# Shaping a nanobody against a ribonuclease P protein

The target is the protein component of ribonuclease P, the enzyme that trims the 5′ leader from precursor tRNAs, here from a Deltaproteobacteria bacterium. The site combines an extended loop near its N-terminus with neighbouring helices, and the binder is a nanobody of 121 residues. All structures and binding changes described here are computed predictions, not laboratory measurements.

Target sequence: MGESKKKIPMDFPKERRIRLPGEFRRVMRGGTAFQAEDLLILARTNSKGMARLGISIRRKVCGAVCRNRLKRLIREAFRTEAGLRVLPLDVVVVVRRAGTHLGFREIRAALEAFRRNQEGKLCAG

Starting nanobody: QVQLVESGGGSVQAGGSLRLSCAASGYTDSILIMAWFRQAPGKGDERVAVILRTSGITNYADSVKGRFTISQDNAKNTVYLQMNSLKPEDTALYYCASILSDNTTGYVDNWGQGTQVTVSS

Here is the predicted structure of the unmutated complex.
């Protein structure tokens, strides 16, 4: 009883990423924008009943090692933002520039702010 | 600290209904998500339903969609799971879970003890 602390993620394990180019393009062209310092977060409602993640980092932003690091940080921040994970949104995180302070904390804070903004819009109908 | 106490479990015949309750106490203003999980004998844990406390947005496992409804009464700091059209495969220990607003791990912060639901043919 008092020892039963289970490490169970709050998210559903299926389809965490936007897989199809058309679905990605739908968000990139028609999504609602939320601006953060080095990030732009685009989102559009989906029929999947859960949040899915896409990431856009052009080569001009930084080299391959830096881009892979940012992708890992964005994926981890998304995985751990449980409130966002349960929203019916396709979410694309666009890295506009690789700032010196863009780490897990900053990305997570941007996703949290984005979630709160989106909850207000989804409830207001 | 948040404490969770479930109630409402019991035995019911297939096709029947039960309503589970989960009362939260302690620093409940910090709760972001309430959820119901279940564990059937010899099986892993399944997340059945979740509700975002502030917005009321819900999400369900495919296995229960259309049959189960999660709801909340924030004045009582309580969430409910209305279970209709119960099937023998719904037999499990049902337990409540919460994630707090400051959670950075994505894992559940608090668990209840659970309440047994048994559905007979």
């Amino acid at each position: 009883m008092g020892e039963s602390k289970k490490k169970i993620p709050m998210d559903f394990p299926k389809e965490r990423r936007i897989r199809l180019p058309g679905e990605f393009r739908r968000v990139m062209r028609g999504g609602t924008a939320f601006q953060a310092e080095d990030l732009l977060i685009l989102a559009r409602t989906n029929s999947k009943g859960m949040a899915r993640l896409g990431i856009s980092i052009r080569r001009k932003v930084c080299g391959a090692v830096c881009r892979n690091r940012l992708k890992r940080l964005i994926r981890e921040a998304f995985r751990t933002e449980a409130g966002l994970r349960v929203l019916p949104l396709d979410v694309v995180v666009v890295v506009r520039r690789a700032g010196t302070h863009l780490g897990f904390r900053e990305i997570r804070a941007a996703l949290e702010a984005f979630r709160r903004n989106q909850e207000g819009k989804l409830c207001a109908g | 600290q948040v404490q969770l106490v479930e109630s409402g479990g019991g035995s019911v015949q297939a096709g029947g209904s039960l309503r589970l309750s989960c009362a939260a106490s302690g620093y409940t203003d910090s709760i972001l998500i309430m959820a119901w999980f279940r564990q059937a004998p010899g099986k892993g844990d399944e997340r059945v339903a979740v509700i975002l406390r502030t917005s009321g947005i819900t999400n369900y496992a495919d296995s229960v969609k259309g049959r189960f409804t999660i709801s909340q009464d924030n004045a009582k700091n309580t969430v409910y799971l209305q279970m209709n059209s119960l099937k023998p495969e719904d037999t499990a220990l049902y337990y409540c879970a919460s994630i707090l607003s400051d959670n950075t791990t994505g894992y559940v912060d608090n668990w209840g003890q659970g309440t047994q639901v048994t559905v007979s043919s």

Residues are numbered sequentially along each chain, without an antibody numbering scheme. Substitutions are always in the binder, and each variant is built on the best design so far.

## The CDR loops and the target's helices

The first variant is I33Q+L52Y. In CDR1, I33 rests against target M10 and A82, while L52 in CDR2 touches target G83 and V86. Introducing the pair sharply lowers predicted affinity, and no reliable binding arrangement emerges. A polar amide may suit this nonpolar surface poorly, or the tyrosine may be too large; the two effects cannot be separated.

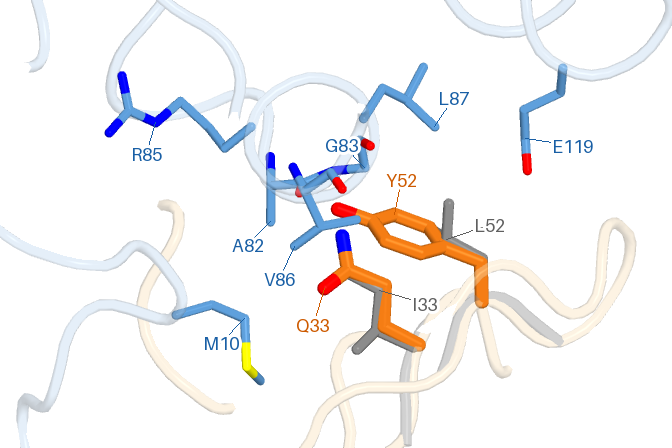
I33Q+L52Y laid onto the earlier pose near target M10, A82, G83 and V86, with old side chains gray, new ones orange and target residues blue. In every panel, a dashed line is a polar contact in that particular model; the description keeps to bonds found in a majority of the models.

I99M+L100D changes CDR3, where I99 contacts target M10 and A82 and L100 has no lasting partner. Computationally, this variant binds more favorably than the starting design, and both substitutions are carried forward. M99 keeps the same partners, and D100 makes no consistent contact. Flexible methionine may fit more easily, but the contacts do not explain the gain.

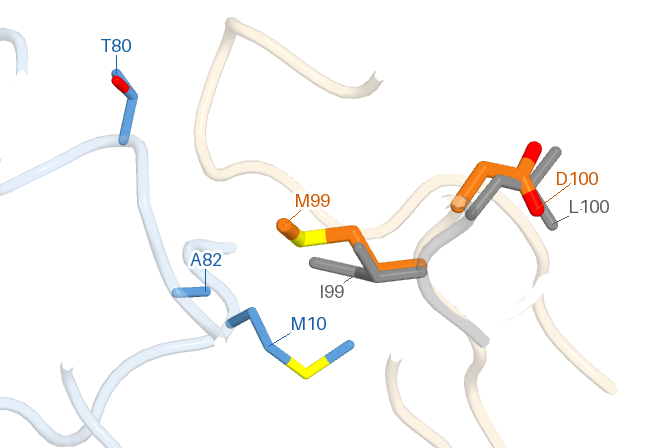
I99M+L100D beside target M10, T80 and A82.

S55K replaces a CDR2 serine that hydrogen-bonds to target E119. The variant is predicted to underperform the best design so far by a wide margin. K55 lies against target E119 and C123 without forming a hydrogen bond or salt bridge. Its charge may be partly shielded from water with nothing gained in return.

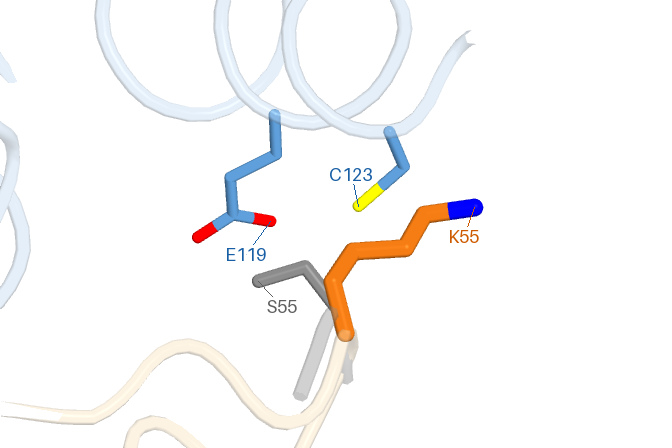
S55K beside target E119 and C123.

In L32I+I57V, the original L32 touches target R115, and I57 touches target L87 and L122. The substitutions greatly reduce predicted affinity. The nanobody shifts, bringing I32 onto target A82 and V86 and V57 onto target G49. Even conservative changes in branching and length can apparently alter how the binder sits, though either could be responsible.

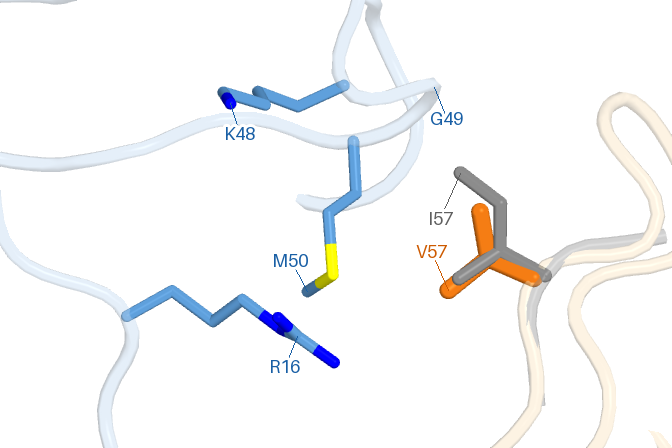
I57V near target K48, G49 and M50, with the old binder laid onto the new pose.

I33S shortens the side chain that meets target M10 and A82. In the computation, it binds far less favorably than the best design so far and finds no dependable placement. Serine is small and polar, so it probably leaves this hydrophobic patch poorly covered.

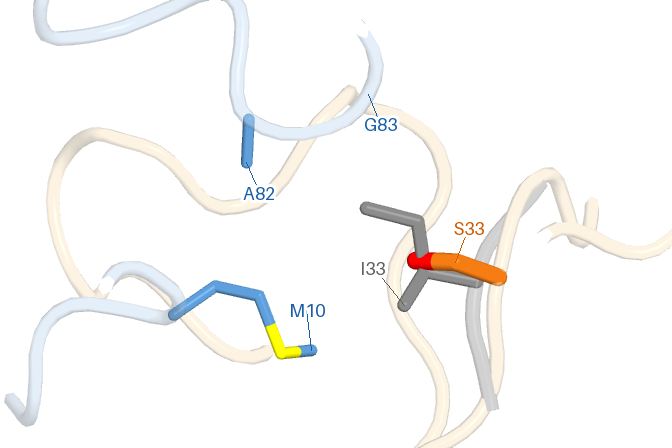
I33S laid onto the earlier pose near target M10, A82 and G83.

## The CDR3 tip and the neighbouring loops

T104Y enlarges a CDR3 residue that only grazes target T80, F104 and R108. The variant is predicted to outbind the best design so far and takes its place. Binder Y104 now lies against target F104 and R108. An aromatic ring suits both a phenyl group and the long side chain of arginine, and the added contact plausibly helps in this design.

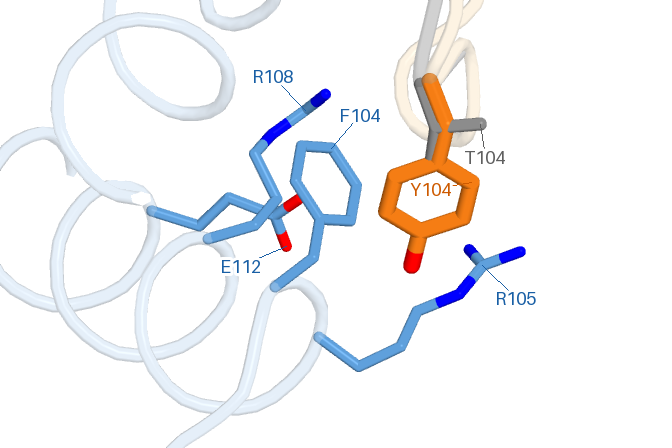
T104Y beside target F104, R105, R108 and E112.

V50R+T105N alters V50, which touches target F12 and V86, and T105, whose backbone hydrogen-bonds to target R79. Predicted affinity falls steeply, and the complex has no well-defined arrangement. A long, charged arginine between hydrophobic residues is a likely difficulty, although asparagine might also disturb CDR3.

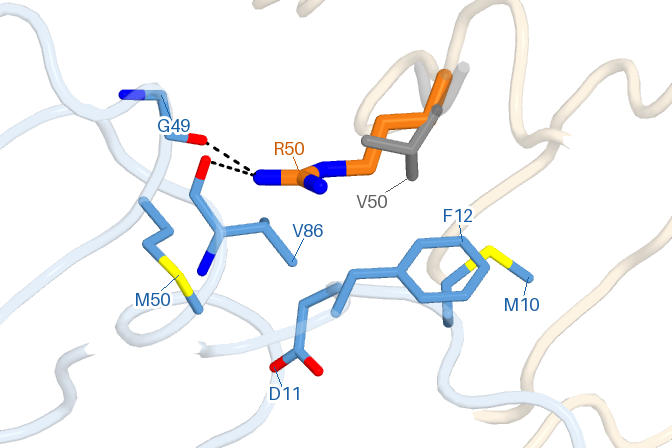
V50R, from the V50R+T105N variant, near target M10, F12 and V86.

Next comes I33L+S55I. At this stage I33 contacts target M10, A82 and G83, and S55 still hydrogen-bonds to target E119. The computed binding is more favorable than that of the best design so far, so both substitutions are kept. L33 reaches target V86 in place of G83, while I55 gives up the hydrogen bond and nestles against target E119, L122 and C123. Binder T54 also gains contact with target E119, and binder A61 with target F12.

The serine's hydrogen bond is thus dispensable here. Lysine's earlier result more likely reflects a poor match to a spot that accommodates a compact, nonpolar side chain.

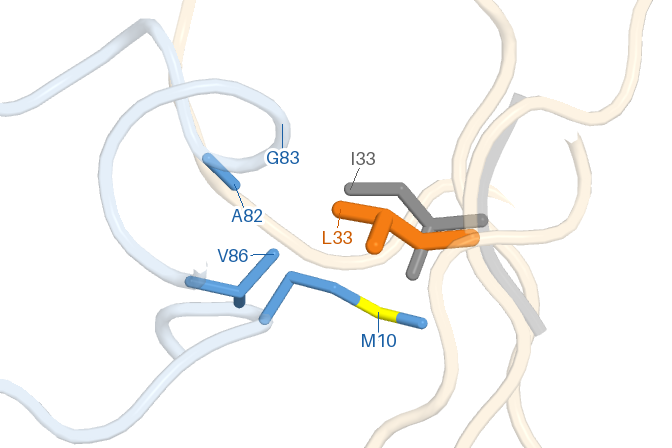
I33L, from the I33L+S55I variant, beside target M10, A82, G83 and V86.

## Position 33 and the surrounding CDR contacts

L33I+Y104L restores isoleucine where L33 meets target M10, A82 and V86, and removes the ring lying on target F104 and R108. The variant is predicted to match the best design so far, which stays in place. I33 trades target V86 for G83, and L104 trades target F104 for R105 while keeping R108. The pair is tolerated, though opposing effects could be cancelling.

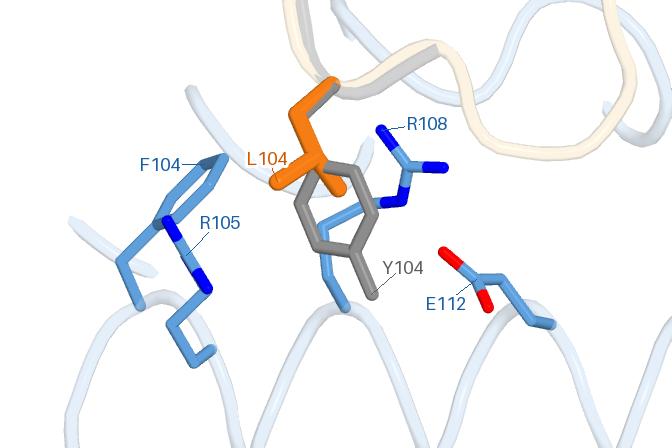
Y104L, from the L33I+Y104L variant, beside target F104, R105 and R108.

L33I+N59H combines the same reversion with a change in CDR2. N59 touches target F12 and V86 and hydrogen-bonds to the backbone of target G49 and V86. Together the substitutions markedly weaken predicted binding. I33 touches only target M10 and A82, and H59 lies against target G49 and M50 without the hydrogen bonds. Binder A61 also loses target F12. The histidine ring probably cannot reproduce the geometry of the asparagine amide.

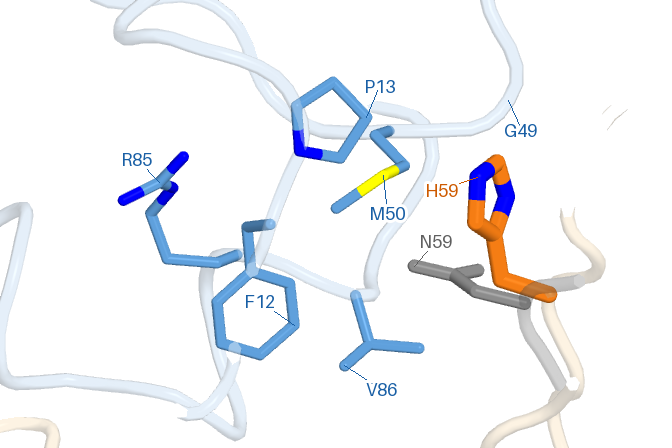
N59H, from the L33I+N59H variant, near target F12, G49, M50 and V86.

L33I alone isolates the leucine that spans target M10, A82 and V86. Computationally, it binds less favorably than the best design so far. I33 keeps target M10 and A82 but misses V86, suggesting that leucine's branching, farther from the backbone, fits better. This loss is smaller than that of L33I+N59H, which implicates the histidine too. It also suggests that Y104L offsets the reversion, for reasons the contacts leave unclear.

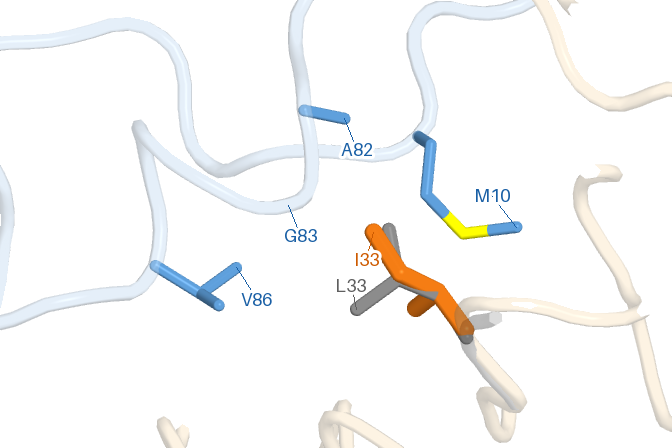
L33I beside target M10, A82, G83 and V86.

T54S+Y104T trims T54, which hydrogen-bonds to and leans on target E119, and replaces the tyrosine contacting target F104 and R108. The variant is expected to bind about as well as the best design so far and is not adopted. S54 keeps the hydrogen bond, and T104 now touches target R108. Tyrosine's earlier advantage may therefore depend on the rest of the design, or T54S may compensate for its removal.

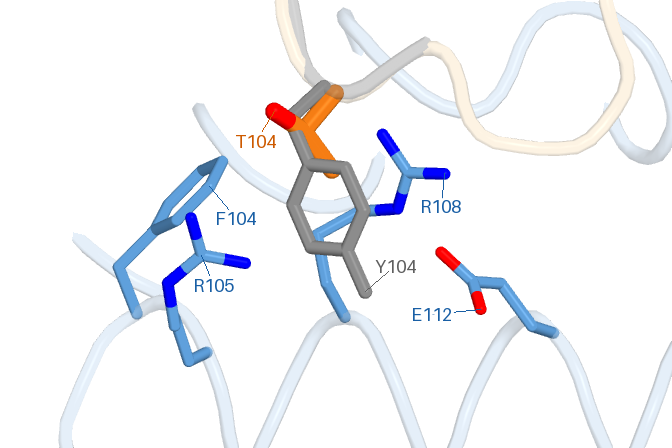
Y104T, from the T54S+Y104T variant, beside target F104, R105 and R108.

Y104P+G106Y replaces the same tyrosine along with G106, which forms a backbone-to-backbone hydrogen bond with target M10. Introducing both severely lowers predicted affinity, leaving no trustworthy model of the complex. Proline restricts the loop's shape, and a large ring in place of glycine could obstruct the close approach of the two backbones. Either might be enough.

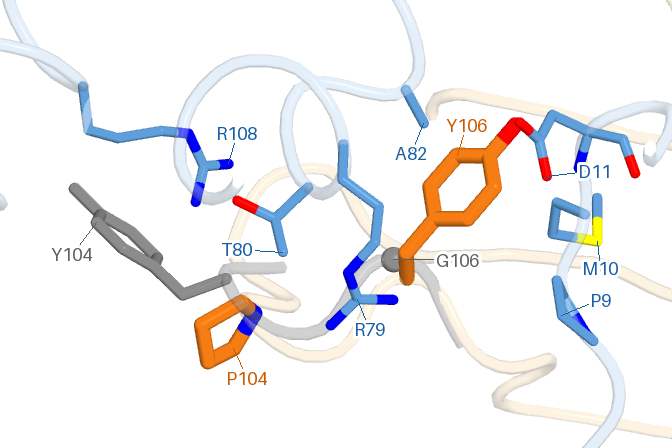
Y104P+G106Y near target P9, M10, R79 and R108.

L33F puts an aromatic ring where leucine meets target M10, A82 and V86. The computed binding is much less favorable than that of the best design so far, with no convincing docked position. Taken with the serine and isoleucine variants, this suggests a space that selects for size and shape as well as hydrophobicity.

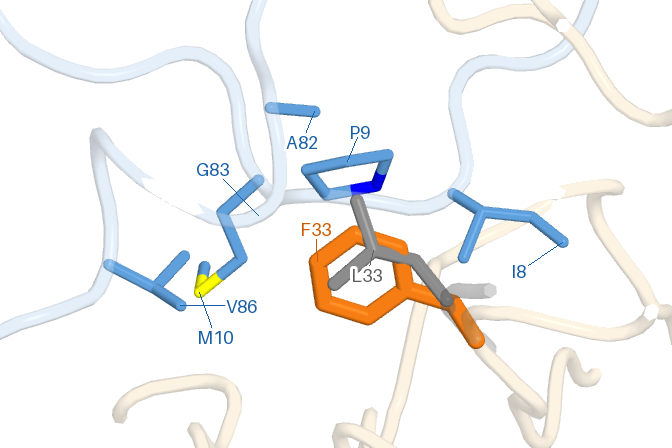
L33F near target M10, A82, G83 and V86.

L52F makes the same exchange in CDR2, where L52 now touches target V86 and E119. The variant is predicted to fall far behind the best design so far. The binder moves, placing F52 against target L87 and P88. Binder L32 loses target R115, and binder L33 loses target A82 and V86. The ring seems too bulky for the original seat, which may also apply to the earlier tyrosine.

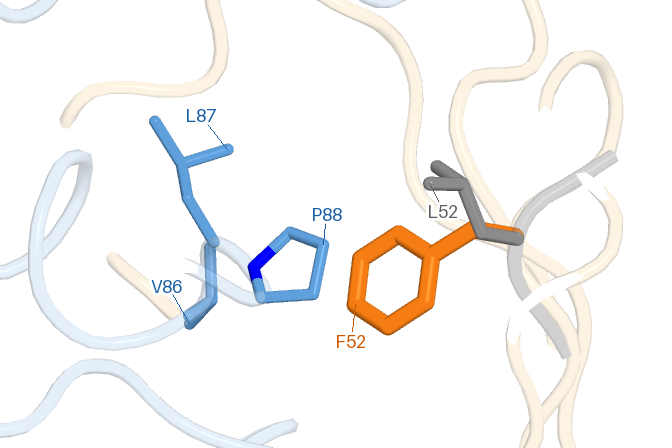
L52F near target V86, L87 and P88, with the old binder laid onto the new pose.

## Along the target's N-terminal loop

A35Y enlarges a small side chain that contacts target M10. The substitution lowers predicted affinity. Despite its size, Y35 only brushes target M10 and A82. Binder L33 loses target M10, and binder R47 loses its hydrogen bond to the backbone of target P9. The ring probably displaces the loop that alanine leaves room for.

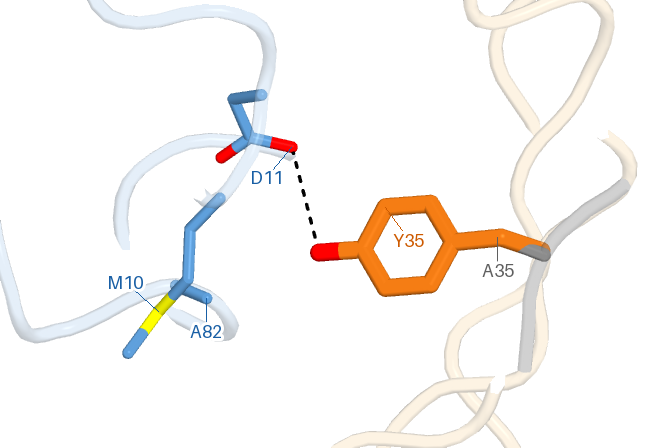
A35Y beside target M10, D11 and A82.

In A97W+Y107R, the original A97 makes only faint contact with target M10, while Y107 lies along target K7, I8 and P9. Computationally, the variant binds far less favorably than the best design so far, and its placement is unresolved. Tryptophan may crowd the methionine, while arginine removes an aromatic surface and brings positive charge near a lysine-rich stretch. Neither is tested alone.

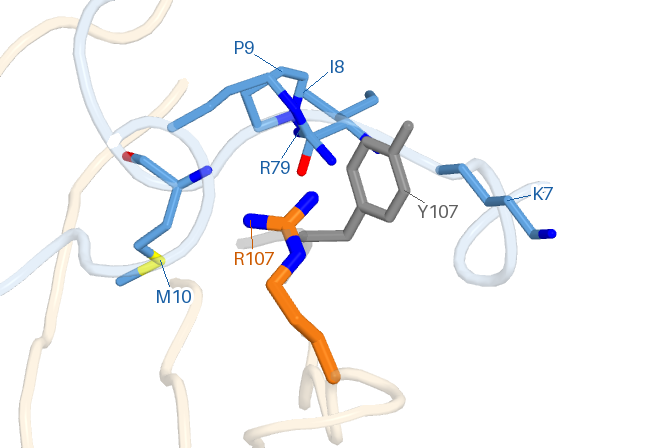
Y107R, from the A97W+Y107R variant, laid onto the earlier pose near target K7, I8 and P9.

V108A shortens a residue that touches target M10 and pairs its backbone with that of target I8. The variant is predicted to underperform the best design so far by a large margin. A108 keeps the backbone hydrogen bond but loses target M10, and binder R47 loses its bonds to the backbone of target P9 and D11. Valine probably helps hold the loop in place, both by packing and by favoring an extended backbone.

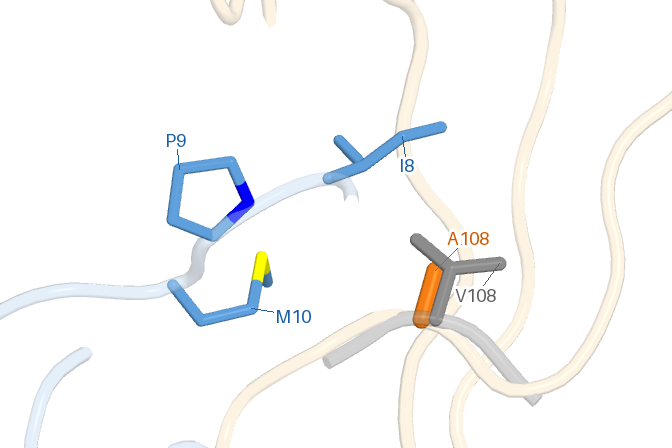
V108A beside target I8, P9 and M10.

## What the target asks of a binder

The best design overall carries I33L+S55I+I99M+L100D+T104Y. It is predicted to bind far better than the starting nanobody, with a confidently modelled interface.

Final nanobody: QVQLVESGGGSVQAGGSLRLSCAASGYTDSILLMAWFRQAPGKGDERVAVILRTIGITNYADSVKGRFTISQDNAKNTVYLQMNSLKPEDTALYYCASMDSDNYTGYVDNWGQGTQVTVSS

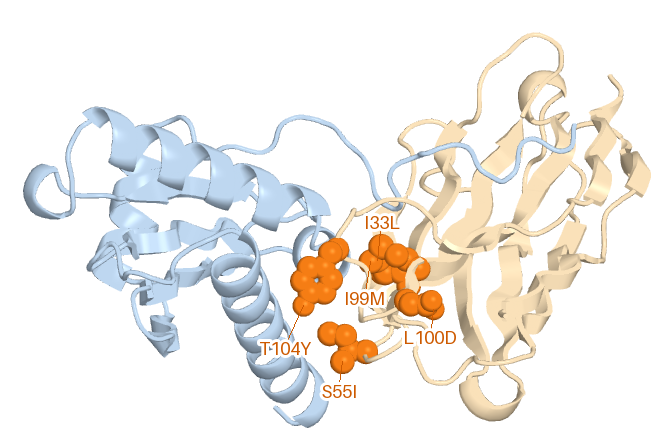
The whole final complex, with the target pale blue, the binder pale orange and side chains that differ from the start as orange spheres.

The predictions favor a closely fitted hydrophobic surround for target M10: leucine at binder position 33, a small alanine at 35 and valine at 108. M99 also belongs to this cluster, though its benefit cannot be separated from that of D100. The target's N-terminal loop is further held by the backbones of binder G106 and V108, the ring of Y107 and hydrogen bonds from R47.

Around target F12, V86 and E119, the predictions favor modest aliphatic side chains at binder positions 50, 52 and 55, with asparagine at 59 to bond to the target backbone and a hydroxyl at 54 for target E119. Binder position 104 is more permissive: tyrosine helps when introduced, but leucine and threonine are tolerated alongside other substitutions.

The changes to avoid, by these predictions, are aromatic rings at binder positions 33, 35 and 52, smaller side chains at 33 and 108, and lysine at 55. Arginine at 50 or 107 and bulk at 97 or 106 are also suspect, though they appear only in combinations.